The target was a DUF3783 domain-containing protein from Erysipelotrichales, and the sequence used may represent just one of its domains. Its binding site was mostly helical, a hydrophobic patch bordered by polar side chains.

Target sequence: MKETLLLYHVADDVQKDIKNIAEQLHIQIQYLDESQLHETMGHILNIDGFEKSEVQNISGDFQQEFVFFAGMSDKQLDIILQLFRMQGIPKIPYKAMLTEHNVHYKFYQLYLSVADEYQQMSQINN

Starting nanobody (VHH) sequence: QVQLVETGGGLVQPGGSLRLSCTASGFPFSLDFMTWYRQAPGKQRELVAVIFAATGSTNYTDSVRGRFTISRDNTKNMVYLQMNSLKPEDTAVYYCNVGFSDSWGQGTQVTVSS

Predicted starting complex, target first:
């Protein structure tokens, strides 16, 4: 599939910088908001076989920046992240890449899983 | 299959200059971004400079900004790294790459020493 970045709640100036580099790398960008929290990642990415989900009101705290990487190898992702750092793009703690498993997750489920993982990792330093 | 050949390295005194060259083949050179990396002994390979194909724009890691200049010649399938005001910490093997290629050349050694 085509290399794609999904951007959720990324600050406007950071979003512009990411867009500029993504265009030069031939990477697609999609923008997400809260209306898509109930959709599967496969549907958000327009992958065949992933139908629109029933509308669902999702409550909770979903205000952090989140970036999702699709259609990329681990090596491609490493290069992309190095280029982001070179261009001055700040580290975004909530991120994940597409797998054969998380393509089936709804965005809110993926978000909460990544948020919990990040929180657990920051508390391990005690 | 991408094939990359780096040349132009050598021994130079601090404050000196070198110009590295990279020949890329087996790929549409003019259609993709080009990079220079370096690897110092005992360290990971790090991205140093990039030149983008569509815009021709460039960027650099902070430690070399203002001292190094990446450029390309699409008619010769060459990319260059002009290195000025060299410092001992620039000592490394320098590698070029094209796009997201997994292929690496042998690199060219740059040694900055008194």
């Amino acid at each position: 599939m085509k290399e794609t970045l999904l951007l959720y709640h990324v600050a406007d100036d950071v979003q512009k910088d990411i867009k500029n580099i993504a265009e030069q790398l031939h990477i697609q960008i999609q923008y997400l908001d809260e209306s898509q929290l109930h959709e599967t990642m496969g549907h958000i990415l327009n992958i065949d076989g992933f139908e629109k989900s029933e509308v669902q009101n999702i409550s909770g705290d979903f205000q952090q920046e989140f970036v999702f990487f699709a259609g990329m190898s681990d090596k491609q992702l490493d290069i992309i992240l190095q280029l982001f750092r070179m261009q001055g793009i700040p580290k975004i703690p909530y991120k994940a890449m597409l797998t054969e498993h998380n393509v089936h997750y709804k965005f809110y489920q993926l978000y909460l899983s990544v948020a919990d993982e990040y929180q657990q990792m920051s508390q391990i330093n005690n | 299959q991408v094939q990359l050949v780096e040349t132009g390295g050598g021994l130079v005194q601090p404050g000196g200059s070198l110009r590295l060259s990279c020949t890329a083949s087996g790929f549409p050179f003019s259609l993709d971004f080009m990079t220079w990396y370096r690897q110092a002994p005992g360290k990971q390979r790090e991205l140093v400079a990039v030149i983008f194909a569509a815009t021709g724009s460039t960027n650099y890691t902070d430690s070399v900004r203002g001292r190094f200049t990446i450029s390309r010649d699409n008619t010769k399938n060459m990319v260059y790294l002009q290195m000025n005001s060299l410092k001992p910490e620039d000592t490394a093997v320098y590698y070029c790459n094209v796009g997201f290629s997994d292929s690496w050349g042998q690199g060219t050694q740059v040694t900055v020493s008194s």

Residues are numbered sequentially along each chain, not by an antibody scheme. Every structure and binding outcome described here was computed, not measured.

At the start, the nanobody's Phe33 (CDR1) and Phe100 (CDR3) met target Leu25, with Phe100 also covering Gln76, Ile79 and Ile80. Framework Leu47 and CDR2 Val50 lay against target Leu83 and Met86. Elsewhere in CDR2, Phe52 and Thr55 engaged target Gln24, and Asn59 met Met86 and Gln87. In CDR3, Asp102 formed a salt bridge with target Lys75.

## Step 1: F33Y+V50I

F33Y+V50I made the modelled interaction much weaker. Binder Phe33 had rested on target Leu25, and Val50 on Leu83 and Met86, but the variant could not be placed reliably. An extra hydroxyl or an extra carbon may have been hard to fit against this hydrophobic surface, though neither was tested alone. The starting design remained the current lead.

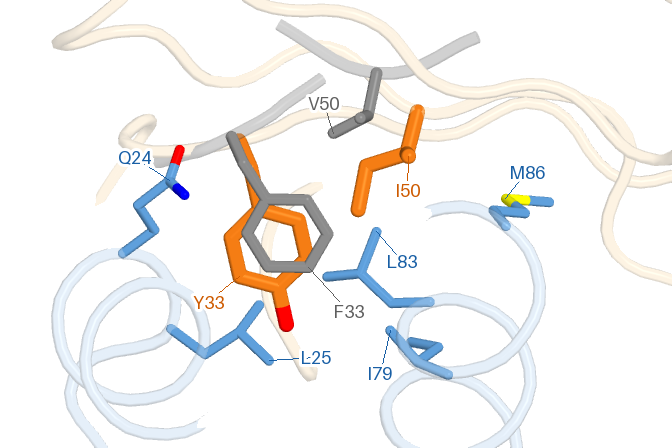
F33Y+V50I near target Gln24, Leu25, Ile79, Leu83 and Met86, with old side chains in gray, new ones in orange and target residues in blue. Only one of the repeated predictions is pictured each time, with dashes for its possible hydrogen bonds; the text follows the consensus of the predictions, so the two can differ.

## Step 2: F52Y

The CDR2 replacement F52Y was expected to enhance affinity. Phenylalanine had contacted target Gln24, while tyrosine reached Leu25 as well. Keeping the ring and adding a hydroxyl plausibly suited this boundary between polar and hydrophobic surface, although no new hydrogen bond appeared. The variant became the current lead.

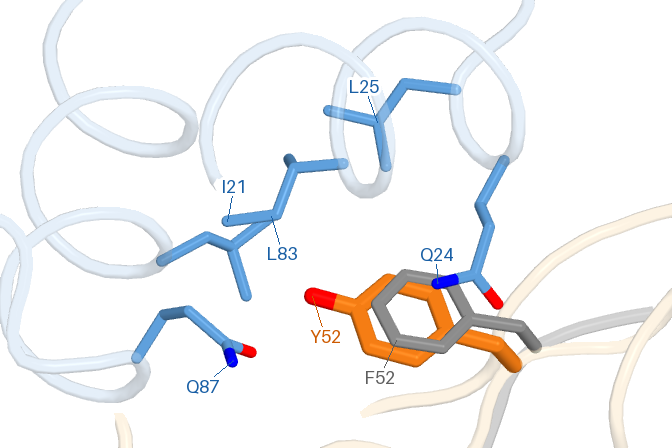
F52Y beside target Ile21, Gln24, Leu25, Leu83 and Gln87.

## Step 3: L31I

With L31I in CDR1, the modelled interaction got stronger. Leucine had only grazed target His26, and isoleucine made no consistent contact, but the neighboring binder residue Asp32 gained a hydrogen bond to His26. Isoleucine branches closer to the backbone, so it may have helped indirectly by adjusting the loop's shape. It was carried forward.

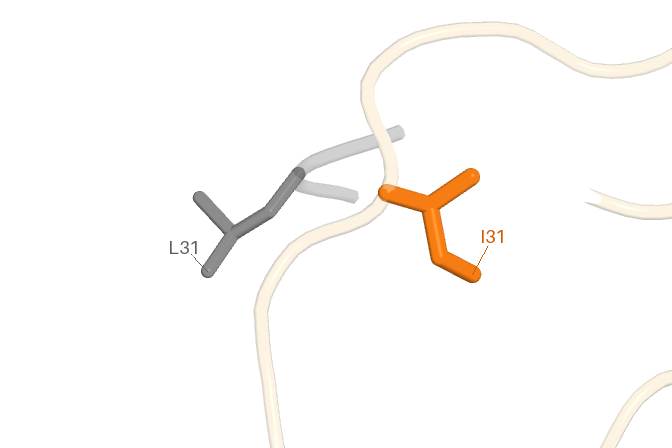
L31I, with the old binder laid onto the new pose and no target residue close enough to be drawn.

## Step 4: D32M+F100V

D32M+F100V was predicted to reduce affinity sharply, and no dependable complex emerged. Methionine lacked the carboxylate with which binder Asp32 had bonded to target His26. Valine was probably too small to span Leu25, Gln76, Ile79 and Ile80 as Phe100 had. Either loss could have been responsible, and both replacements were dropped.

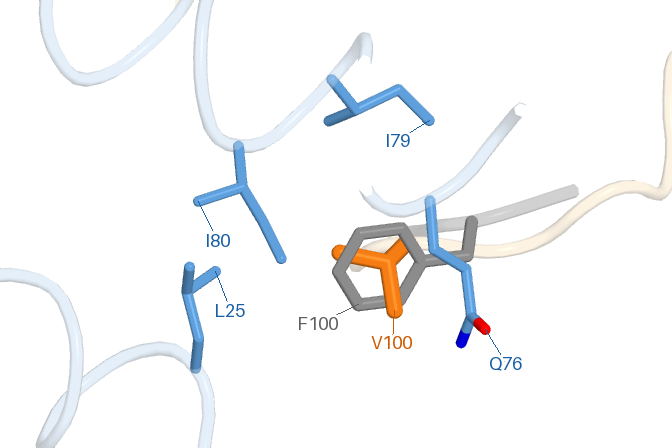
F100V with target Leu25, Gln76, Ile79 and Ile80.

## Step 5: D102T

D102T left the modelled interaction about the same. In CDR3, aspartate had lain against target Lys75 and formed a salt bridge, whereas neutral threonine just brushed it. The charge pair apparently contributed little, as is common when water competes for both partners. The current lead kept Asp102.

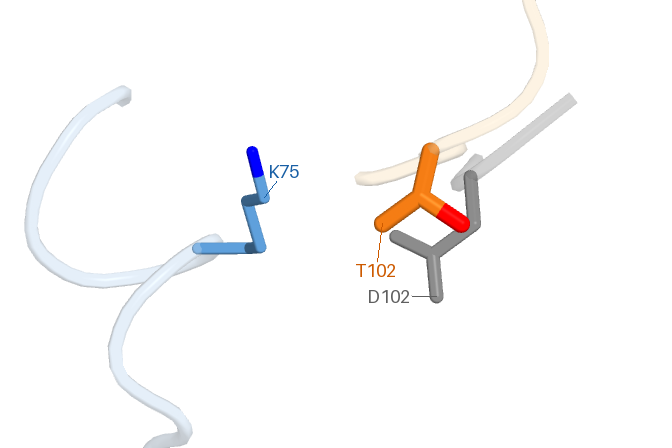
D102T next to target Lys75.

## Step 6: P28T+S30R

The CDR1 pair P28T+S30R was expected to enhance affinity. Neither binder Pro28 nor Ser30 had held a lasting contact with the target. Thr28 had none either, but the long Arg30 side chain formed a hydrogen bond with target His26. That bond was a plausible source of the gain, although removing proline could also have changed the loop. Both replacements entered the current lead.

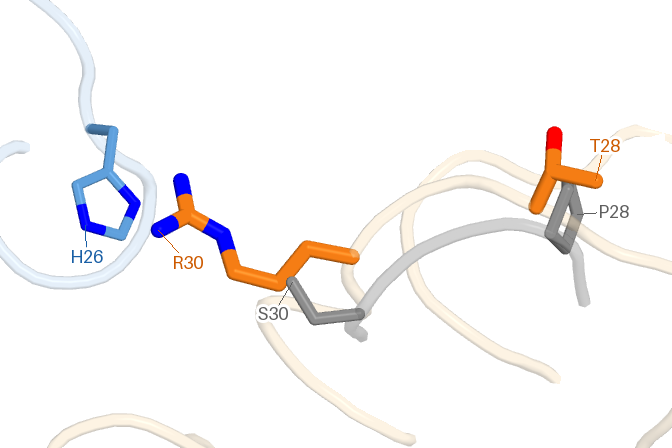
P28T+S30R with target His26.

## Step 7: V50A+N59F

The modelled interaction became far weaker with V50A+N59F, and the binder's placement was uncertain. Alanine offered less surface than Val50 had presented to target Leu83 and Met86. Phenylalanine could not reproduce the side-chain hydrogen bonding of Asn59, which had bonded to Gln87 and the backbone of Met86. The two effects could not be separated, and the pair was discarded.

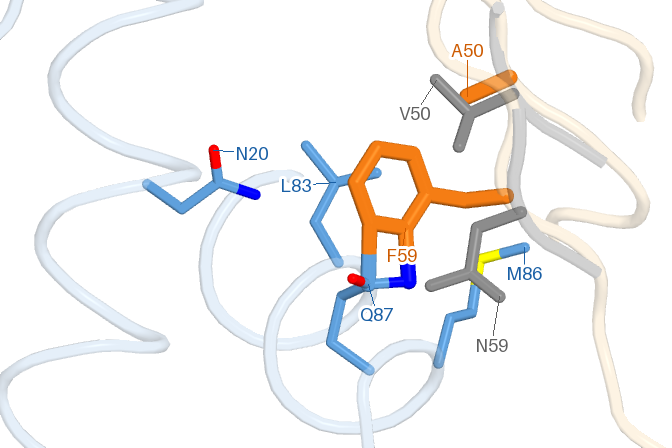
V50A+N59F among target Asn20, Leu83, Met86 and Gln87.

## Step 8: T55N

Predicted affinity was essentially unchanged by T55N in CDR2. Threonine had hydrogen-bonded to target Gln24, while asparagine made only a glancing contact. Like the salt bridge to Lys75, this polar link seemed dispensable. Thr55 stayed in the current lead.

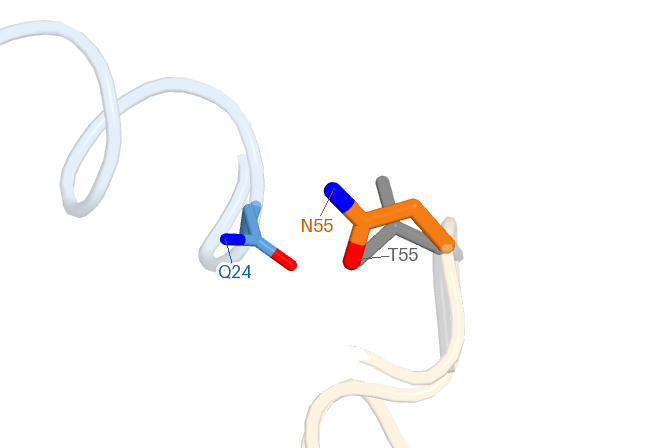
T55N beside target Gln24.

## Step 9: D32G+Y52W

D32G+Y52W was expected to reduce affinity greatly. Glycine gave up the bond from binder Asp32 to target His26. Tryptophan kept tyrosine's contacts with Gln24 and Leu25 and added Leu83, while binder Thr55 lost its bond to Gln24. The wider contact did not rescue the pair, perhaps because glycine loosened CDR1 or the larger ring disturbed CDR2. Neither replacement was kept.

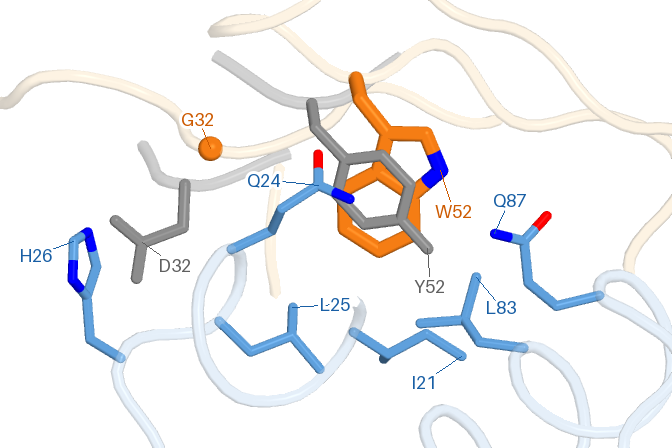
D32G+Y52W with target Ile21, Gln24, Leu25, His26, Leu83 and Gln87.

## Step 10: D32S+F33V

After D32S+F33V, the modelled interaction was weaker. Serine did not maintain aspartate's bond to target His26. Phe33 had by now been covering target Leu25, Ile79 and Leu83, whereas the smaller valine met Gln24 and Leu25.

The binder also shifted. Its Tyr52 left target Leu25 and hydrogen-bonded to Gln87, Asn59 settled against Gln87, and Thr55 lost its bond to Gln24. The new contacts apparently could not offset those lost, and the current lead was retained.

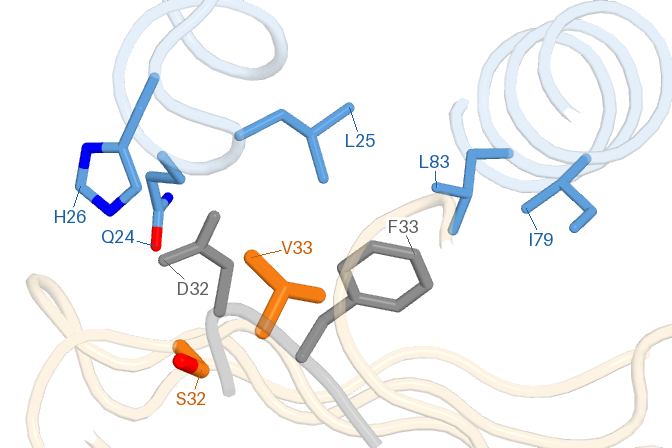
D32S+F33V near target Gln24, Leu25, His26, Ile79 and Leu83.

## Step 11: F100D

A steep fall in predicted affinity followed F100D, and the variant had no well-defined position on the target. The CDR3 ring had covered target Leu25, Gln76, Ile79 and Ile80. Aspartate removed that coverage and presented a charge to a largely nonpolar patch, where shedding its water would probably be costly. Phe100 was kept.

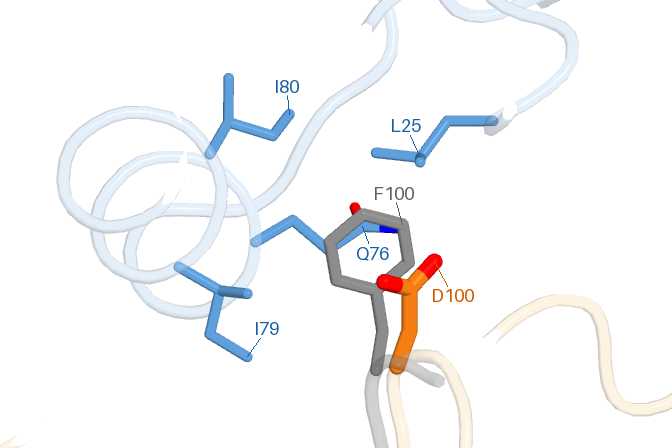
F100D, with the variant laid onto the earlier design's pose, near target Leu25, Gln76, Ile79 and Ile80.

## Step 12: V50L

V50L made the modelled interaction much weaker. Valine had contacted both target Leu83 and Met86, but leucine met only Leu83. Binder Asn59 lost its bond to the Met86 backbone, and Phe100 lost contact with Ile80. New contacts with target Lys75, from the binder's Ser101 backbone and Trp104, did not compensate. One extra carbon and different branching seemed enough to unsettle the fit, so Val50 stayed.

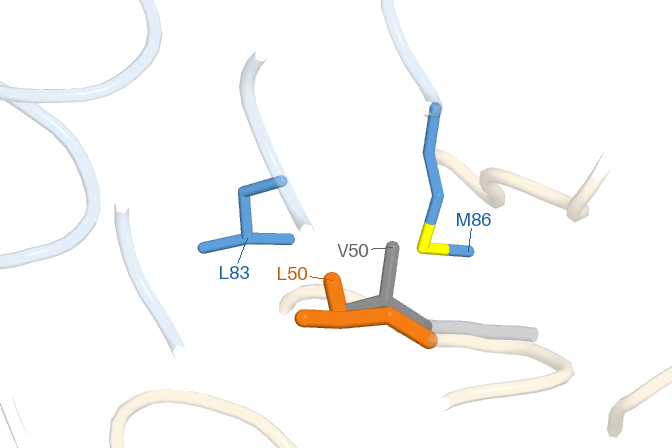
V50L against target Leu83 and Met86.

## Step 13: R30S+Y52F

R30S+Y52F, which restored two starting residues, was expected to reduce affinity substantially. Serine lost arginine's hydrogen bond to target His26. Phenylalanine still met Gln24 and Leu25, and binder Asn59 gained contact with Gln87. The missing His26 bond was the clearest change, but step 2 suggested that the tyrosine hydroxyl mattered too. The current lead kept Arg30 and Tyr52.

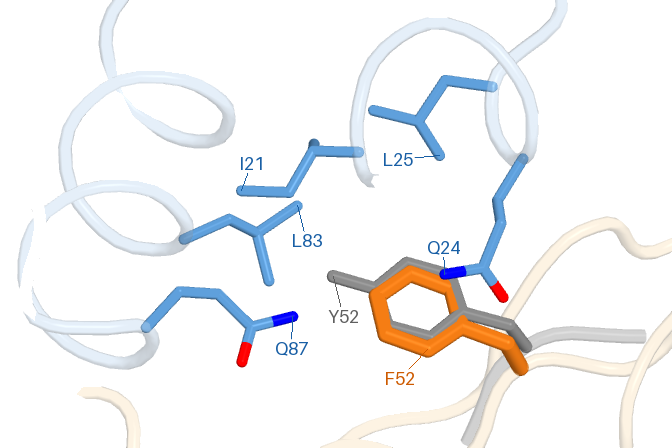
Y52F beside target Ile21, Gln24, Leu25, Leu83 and Gln87.

## Step 14: V50M

With V50M, the modelled interaction weakened greatly and no trustworthy arrangement was found. Methionine was hydrophobic but longer and more flexible than the valine that had sat against target Leu83 and Met86. Together with V50L, this suggested a position where shape mattered as much as hydrophobicity. The replacement was discarded.

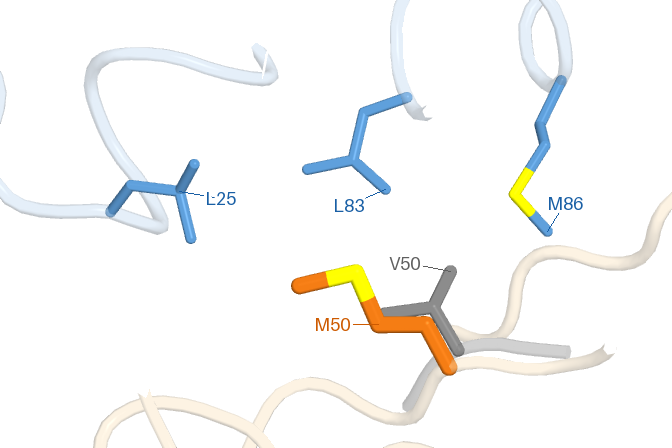
V50M near target Leu25, Leu83 and Met86.

## Step 15: D32E+Y52P

D32E+Y52P was predicted to reduce affinity severely, leaving the binding mode unresolved. Glutamate kept the charge of binder Asp32 but moved it outward, possibly spoiling the geometry of the bond to target His26. Proline removed the aromatic ring from Gln24 and Leu25 and may have distorted CDR2. Their separate effects were unknown, and neither was carried forward.

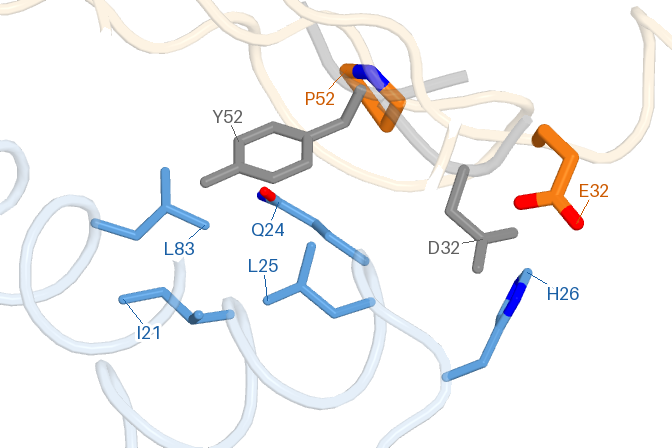
D32E+Y52P with target Ile21, Gln24, Leu25, His26 and Leu83.

## Step 16: G99Y

The CDR3 replacement G99Y produced a far weaker modelled interaction. Glycine had lightly touched target Ile79, while tyrosine only skimmed Glu3, outside the original site. These faint contacts did not explain so large a change. The ring may have lacked room, or the loop may have needed glycine's flexibility beside Phe100. Gly99 was retained.

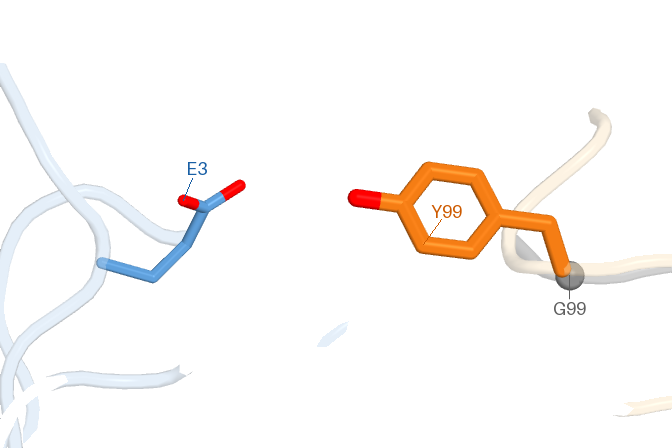
G99Y with target Glu3.

## Step 17: Y52R

Y52R was expected to reduce affinity by a wide margin, and the complex could not be modelled with confidence. Tyrosine had laid a flat ring against target Gln24 and Leu25. Flexible, charged arginine was probably a poor substitute beside the leucine. The current lead kept Tyr52.

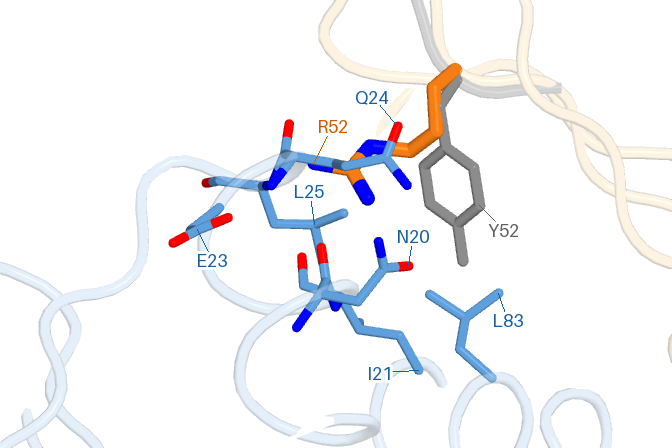
Y52R, with the variant laid onto the earlier design's pose, near target Asn20, Ile21, Glu23, Gln24, Leu25 and Leu83.

## The resulting design and its interface

The best design was the lead established in step 6, carrying P28T+S30R+L31I+F52Y. Its modelled interaction was much stronger than that of the starting nanobody, and its interface was predicted with confidence.

Final sequence: QVQLVETGGGLVQPGGSLRLSCTASGFTFRIDFMTWYRQAPGKQRELVAVIYAATGSTNYTDSVRGRFTISRDNTKNMVYLQMNSLKPEDTAVYYCNVGFSDSWGQGTQVTVSS

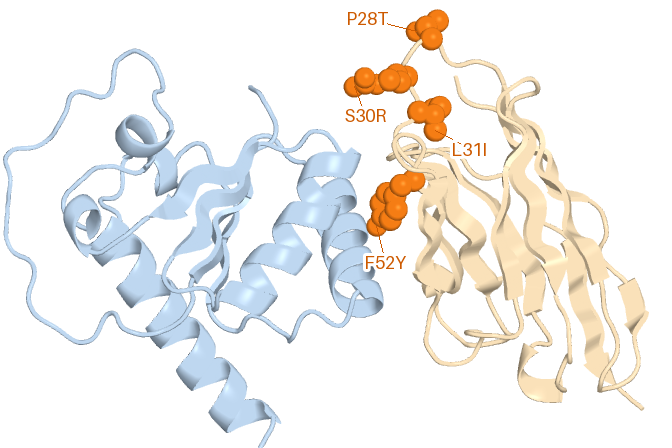
The whole final complex, with the target in pale blue, the binder in pale orange and side chains that differ from the start as orange spheres.

The predictions favored a closely fitted hydrophobic center. Binder Phe100 covered target Leu25, Ile79 and Ile80, and Phe33 covered Leu25, Ile79 and Leu83. Compact Val50 met Leu83 and Met86, alongside Leu47, which also made a backbone hydrogen bond to Gln82. At position 52, tyrosine was the preferred side chain against target Gln24 and Leu25.

Around that center, the models favored hydrogen-bonding side chains: Arg30 and Asp32 for target His26, supported indirectly by Ile31, and Asn59 for Gln87 and the Met86 backbone. The evidence for Arg30, Asp32, Phe33 and Asn59 was less direct, because each was changed only in pairs. The polar contacts of binder Thr55 and Asp102 could each be lost at little predicted cost.

The predictions argued against longer side chains at binder position 50, a bulky ring at 99, and charged replacements for the rings at 52 and 100. Overall, they favored preserving the hydrophobic fit while adding hydrogen bonds at its edge, particularly to target His26.